Biochemist: The target is the ribonuclease VapC from Chromatiales: MIFLDASAIIYLFEGDVEAQAAVRRALTELYTPGPSSPLAVSALSRLECRIRPLREGNTALLKRYDAFFMDPGLEVITLDTSVIDRAAELRAHQRLRTPHALQAVSLLVANDRGHFVTGGKDFAAVPGLRVRCLWDQK

The starting binder is an antibody Fv: VH: EVQLVESGGGLVQPGGSLKLSCAASGFTFSDYNMNWVRQAPGKGLEWVARIDIWPALQDTYYADSVKDRFTISRDDSKNTAYLQMNNLKTEDTAVYYCARNPDVKDLSLDYWGQGTLVTVSS VL: QTVVTQEPSLTVSPGGTVTLTCGSSTGAVTTGHHANWVQQKPGQAPRGLIGSTSKRFSGTPARFSGSLLGGKAALTLSGVQPEDEAEYYCLLGFDEIQVFGGGTKLTVL

Predicted structure:
Amino acid sequence: MIFLDASAIIYLFEGDVEAQAAVRRALTELYTPGPSSPLAVSALSRLECRIRPLREGNTALLKRYDAFFMDPGLEVITLDTSVIDRAAELRAHQRLRTPHALQAVSLLVANDRGHFVTGGKDFAAVPGLRVRCLWDQK
Amino acid sequence: EVQLVESGGGLVQPGGSLKLSCAASGFTFSDYNMNWVRQAPGKGLEWVARIDIWPALQDTYYADSVKDRFTISRDDSKNTAYLQMNNLKTEDTAVYYCARNPDVKDLSLDYWGQGTLVTVSS
Amino acid sequence: QTVVTQEPSLTVSPGGTVTLTCGSSTGAVTTGHHANWVQQKPGQAPRGLIGSTSKRFSGTPARFSGSLLGGKAALTLSGVQPEDEAEYYCLLGFDEIQVFGGGTKLTVL
């Protein structure tokens, strides 16, 4: 399972060519065949991705995000009680803001062997999280 | 046994449209990137398009010669890849093959179909 | 425009050894170009032989080998058989797109 946080999704839909290529390279490098869906996101990302397009009245981009989040090939992980409680525990012991904690825990609850793809820098210290950073230190 | 069967070829006038199908069997179709390759009569092979396994992202790639006129797609529930060809030109006359990549990291073409003939003529 | 160049034709005796080459107009061919080789016999669909520079596909005879040689991709046939008479295409990747060479017609005499 490859999990995209909201920043990685924004890279794909709104980023420049280099940002989009970084996400696609991560998908290719991390892919393994298996019975589960290859691609997952948090339901929180539907909120986070839509803020700027709503503010700017960008209806075309909102339609693209709607199509993405409603695609049956995409696993959308809900923010149920188990995710919320574990995110609170994580935030109690780590310097993460609430949206980041919910993103990380969404993957850990759904598949603790999944890969967390992010443009953010705050996730490296999350215990048990397999992080792929899009800001490449090459 | 891996099999790829193309269909939908035929005679069409310049400016016309045609949709090709590639029916796949003998493997888990949703795990494999799919390609179209063409061969004009008496000529070599030309890579045309690829579609990746990420259906939510609709990742597609095209040769410059067909970009903005051709659209590759897939339906994993039907084990089928498609090539929608619009605004056809006489230079698009060819046998069209579908071909598979061995995995998402490998751009090589391991299995090929038998091809379907597209003729673009007045 | 990126051009991939192959010898137009080569001739080899049965049991002989021949090397087909594949060059790029962009410079030296590396493993990053994902060189792969396709065989096509007259009146037949193409068949994949070798991918990722040197990896034989299932059913590819051991007499076929792929390599990088002098800044080009190379296909070497050792102990050529009469049934190896065919056209051989090289395919190179350039970022997201792929380009075929013009093909080499191999004649076995």

Where do they meet?

Structural biologist: Every structure and outcome here is a prediction, with no binding measurement behind it. HC and LC mark the binder's heavy and light chains, and numbering runs sequentially along each chain.

CDR-H2 supplies much of the interface. HC Ile53, Trp54, Ala56 and Leu57 cover a largely hydrophobic surface that includes target Leu12, Leu27, Tyr31, Leu39 and Phe68, while HC Asp59 pairs with target Arg24. CDR-H1 reaches target Tyr31, and CDR-H3 meets target Thr28, Glu29 and Tyr31.

Biochemist: With the starting design as the reference, what does HC I53L/A56V do?

Structural biologist: HC Ile53 rests against target Tyr31, and HC Ala56 against target Phe68 and Asp71. The pair ranks far lower. No reliable binding geometry emerges, so there are no new contacts to read. Shifted branching at 53 or added bulk at 56 might spoil the fit, but this round cannot separate them.

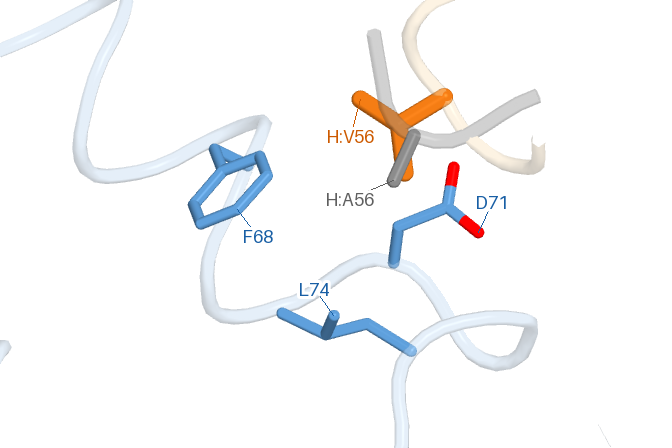
HC A56V beside target Phe68, Asp71 and Leu74, with the old side chain gray, the new one orange and target residues blue. Here and below, any dashes link polar atoms that lie close in one sampled model; only those that persist from model to model count as bonds in the text.

Biochemist: What about HC I53Q?

Structural biologist: This replaces the isoleucine touching target Tyr31, and it is predicted to be damaging. The binder's placement is uncertain, though a flexible, polar amide is plausibly a poorer partner for the aromatic ring.

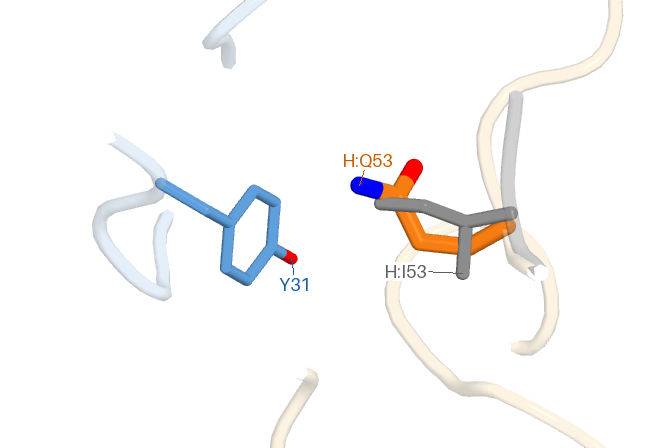
HC I53Q next to target Tyr31.

Biochemist: And HC N33W, in CDR-H1?

Structural biologist: The asparagine has no consistent contact with the target. The variant ranks lower. Tryptophan only grazes target Thr28, so it probably adds bulk without burying much useful surface.

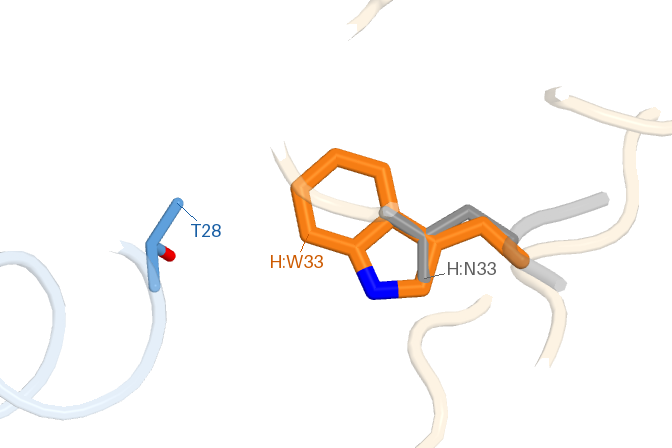
HC N33W with target Thr28.

Biochemist: How does HC A56H fare?

Structural biologist: The alanine sits against target Phe68 and Asp71, and replacing it is predicted to be severely damaging. The complex has no dependable arrangement. I suspect that a space suited to a methyl group cannot hold an imidazole ring.

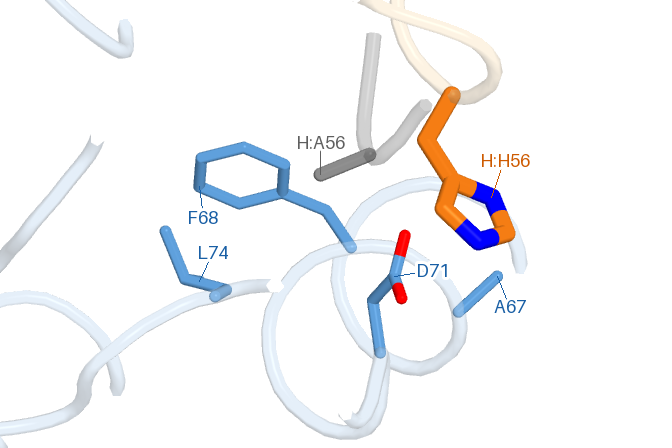
HC A56H among target Ala67, Phe68, Asp71 and Leu74.

Biochemist: What happens with HC D31Y/P55Y?

Structural biologist: HC Asp31 hydrogen-bonds to target Tyr31, and HC Pro55 just brushes target Asp71. Together the substitutions rank far lower, leaving the starting design as the reference. Neither new ring can be placed with confidence, and this round alone cannot assign the loss to either.

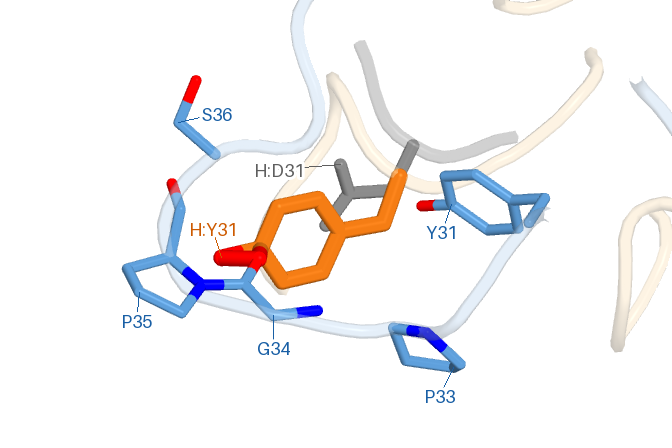
HC D31Y near target Tyr31 and the stretch from Pro33 to Ser36.

Biochemist: And HC D31Y by itself?

Structural biologist: It removes the same aspartate, with its hydrogen bond to target Tyr31. This substitution is predicted to be advantageous, and the variant becomes the reference. HC Tyr31 lies against target Pro33 and Gly34 and hydrogen-bonds to the Gly34 backbone. Aromatic rings often pair well with proline, and glycine leaves its backbone accessible, which may be why tyrosine suits this loop. That also points to HC P55Y as the likely liability in the previous round.

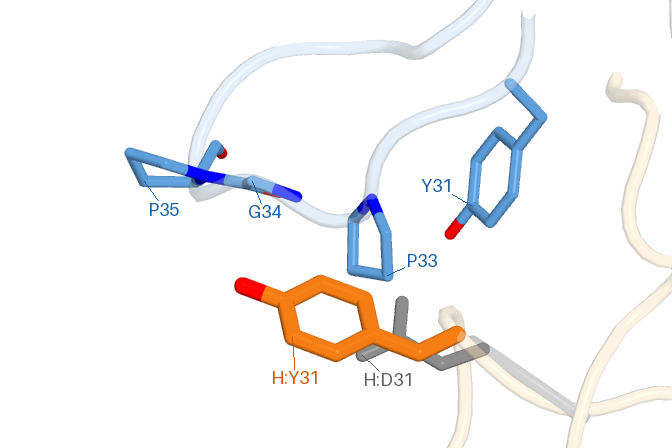
HC D31Y alongside target Tyr31, Pro33, Gly34 and Pro35.

Biochemist: From that reference, what does HC Y31A/W54I give?

Structural biologist: HC Tyr31 holds those loop contacts, while HC Trp54 nestles among target Ile2, Leu27, Tyr31 and Pro38. The variant ranks far lower and has no well-defined bound position. Losing both aromatic surfaces probably removes too much packing, although their separate costs are unknown.

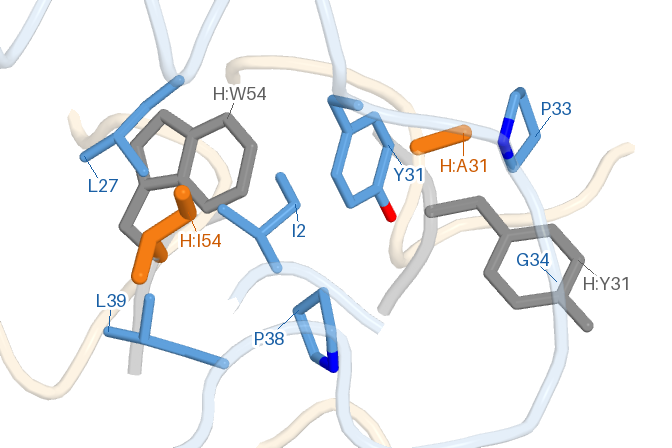
HC Y31A/W54I with target Ile2, Leu27, Tyr31, Pro33, Gly34 and Pro38.

Biochemist: How about HC Y31D/W54F?

Structural biologist: Again the tyrosine starts on the target loop and the tryptophan in its hydrophobic cluster. This pair is predicted to be damaging. HC Asp31 regains its hydrogen bond to target Tyr31 but gives up target Pro33 and Gly34. HC Phe54 keeps target Leu27 and Tyr31 without reaching Ile2 or Pro38. The smaller ring may cost something, but undoing HC D31Y could explain the drop by itself.

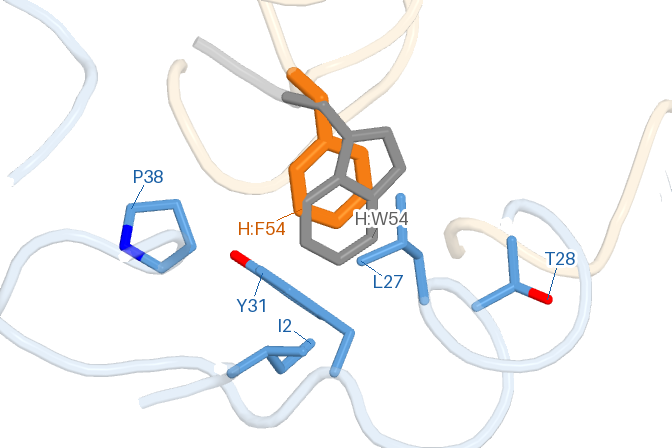
HC W54F amid target Ile2, Leu27, Thr28, Tyr31 and Pro38.

Biochemist: What does HC P55E do?

Structural biologist: In the current reference, the proline contacts target Pro38, Leu39 and Gly73. Glutamate ranks lower. It lies against target Asp71, bringing negative charges together, and its neighbors shift. HC Ala56 loses a backbone hydrogen bond to target Asp71, HC Trp54 leaves target Pro38, and HC Tyr31 leaves target Pro33.

In exchange, HC Trp54 touches target Leu39 and hydrogen-bonds to the target Ser37 backbone, and the HC Tyr31 backbone hydrogen-bonds to target Tyr31. Repulsion and the loss of proline's rigidity presumably outweigh those gains.

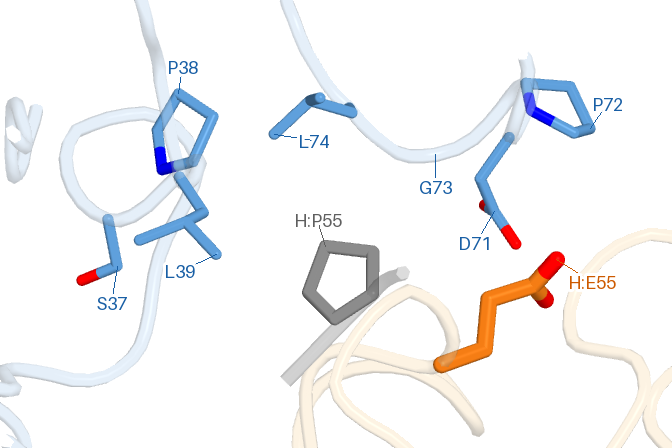
HC P55E near target Pro38, Leu39, Asp71 and Gly73.

Biochemist: And HC V104Y, in CDR-H3?

Structural biologist: The valine lies against target Thr28 and Tyr31. Tyrosine here is predicted to be strongly damaging. With no trustworthy arrangement to inspect, I can only suggest that the ring is too large for the space.

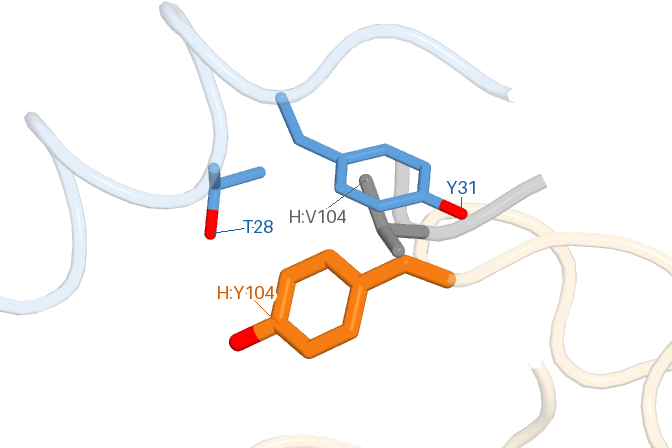
HC V104Y beside target Thr28 and Tyr31.

Biochemist: What comes of HC I53Y?

Structural biologist: The isoleucine still leans on target Tyr31. The variant ranks far lower, and how it would sit on the target is unclear. Since glutamine also lost ground here, the position seems to prefer a compact, nonpolar side chain.

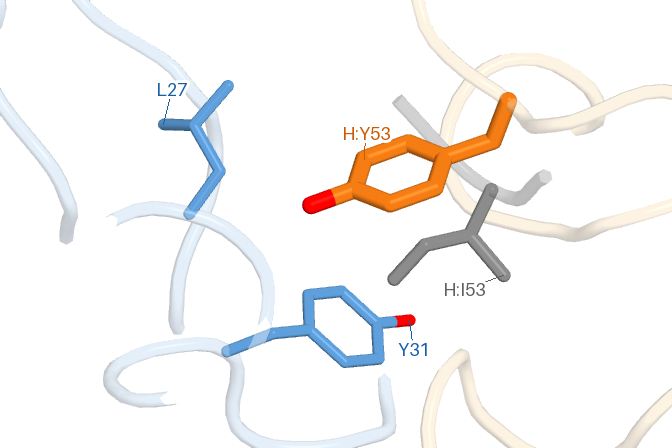
HC I53Y with target Leu27 and Tyr31.

Biochemist: And HC I53L/P55D?

Structural biologist: These replace the isoleucine on target Tyr31 and the proline on target Pro38, Leu39 and Gly73. The combination is predicted to be severely damaging, so the reference still carries only HC D31Y. The new contacts cannot be read reliably. Aspartate might repel target Asp71, as suggested for glutamate, but leucine never appears alone at HC 53, so its share is unresolved.

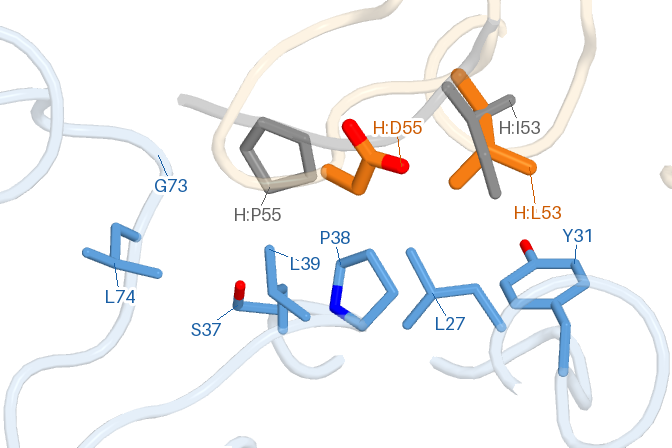
HC I53L/P55D laid onto the reference's pose, near target Tyr31, Pro38, Leu39 and Gly73.

Biochemist: What about HC L57I/D59W?

Structural biologist: HC Leu57 touches target Leu12, Leu39 and Phe68, and HC Asp59 forms a salt bridge with target Arg24. The pair ranks higher and is carried forward in the new reference.

HC Ile57 keeps the leucine's partners, while HC Trp59 spreads across the target's helical residues Leu12, Val23, Arg24 and Leu27. Target Arg24 now forms a salt bridge with LC Glu96, although HC Val104 loses target Thr28. Covering more hydrophobic surface while the arginine keeps a charged partner is a likely explanation, but neither substitution is assessed alone.

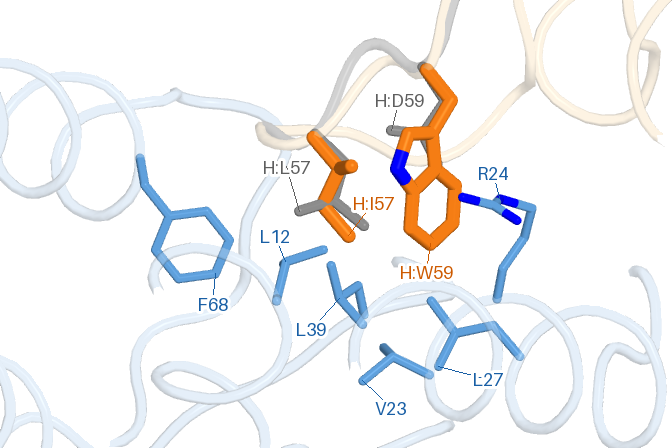
HC L57I/D59W with target Leu12, Val23, Arg24, Leu27, Leu39 and Phe68.

Biochemist: How does HC Q58G/D106T fare?

Structural biologist: Neither HC Gln58 in CDR-H2 nor HC Asp106 in CDR-H3 makes lasting contact with the target. Changing them is predicted to be advantageous, and both substitutions join the reference. The new residues make no persistent contact either. Nearby, target Thr28 regains HC Val104 and loses HC Lys105. These contacts do not explain the gain, which might come from altered loop shape or charge.

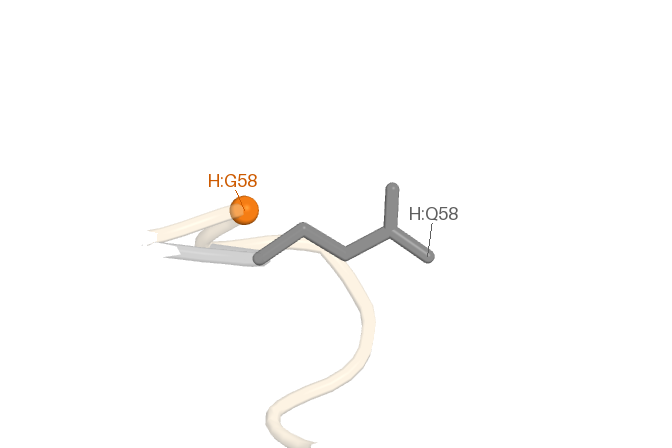
HC Q58G, with no target residue close enough to be drawn.

Biochemist: And HC Y31I?

Structural biologist: The tyrosine lies along target Pro33 and Gly34, hydrogen-bonded to the glycine's backbone. Isoleucine ranks lower. It only skims target Tyr31 and Pro33, while HC Val104 loses target Thr28 and HC Lys105 loses target Glu29. Hydrophobicity alone seems insufficient here, and tyrosine's reach, flat ring and hydrogen bonding may all contribute.

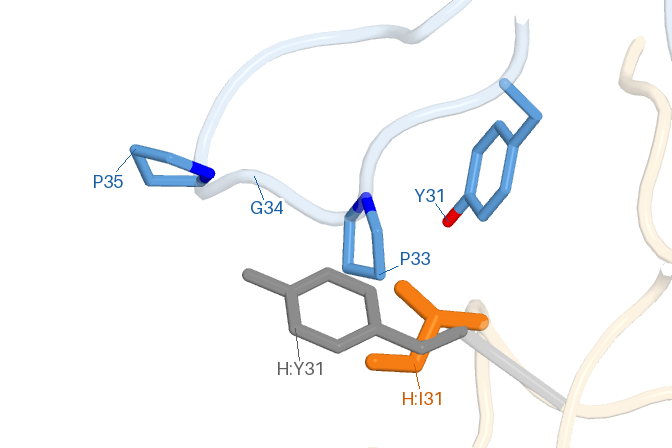
HC Y31I beside target Tyr31, Pro33, Gly34 and Pro35.

Biochemist: Which design comes out best overall?

Structural biologist: The one carrying HC D31Y/L57I/Q58G/D59W/D106T, with LC unchanged. It ranks far higher than the start, and its interface is predicted with confidence. Its sequence is: VH: EVQLVESGGGLVQPGGSLKLSCAASGFTFSYYNMNWVRQAPGKGLEWVARIDIWPAIGWTYYADSVKDRFTISRDDSKNTAYLQMNNLKTEDTAVYYCARNPDVKTLSLDYWGQGTLVTVSS VL: QTVVTQEPSLTVSPGGTVTLTCGSSTGAVTTGHHANWVQQKPGQAPRGLIGSTSKRFSGTPARFSGSLLGGKAALTLSGVQPEDEAEYYCLLGFDEIQVFGGGTKLTVL

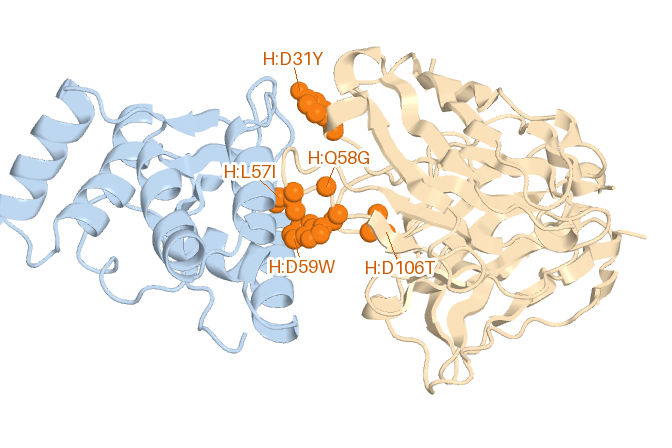
The whole final complex, with the target pale blue, the binder pale orange and side chains that differ from the start as orange spheres.

Biochemist: So what does this target want from a binder?

Structural biologist: The predictions favor a closely fitted, hydrophobic CDR-H2. That means large rings at HC Trp54, among target Ile2, Leu27, Tyr31 and Pro38, and at HC Trp59, across the helical surface by target Arg24. Between them go a rigid HC Pro55, a small HC Ala56 and an aliphatic residue at HC 57.

They also favor compact, branched side chains at HC 53 and 104 against target Tyr31, and a tyrosine at HC 31 for target Pro33 and Gly34. Opposite charges complete the site, with HC Lys105 touching target Glu29 and LC Glu96 touching target Arg24.

They disfavor bulky rings at HC 53, 56, 104 and probably 55, a polar amide at HC 53, and negative charge at HC 55 beside target Asp71. Trimming the aromatics at HC 31 and 54 together is also predicted to be costly. Added bulk appears to help only where there is both room for it and target surface within reach.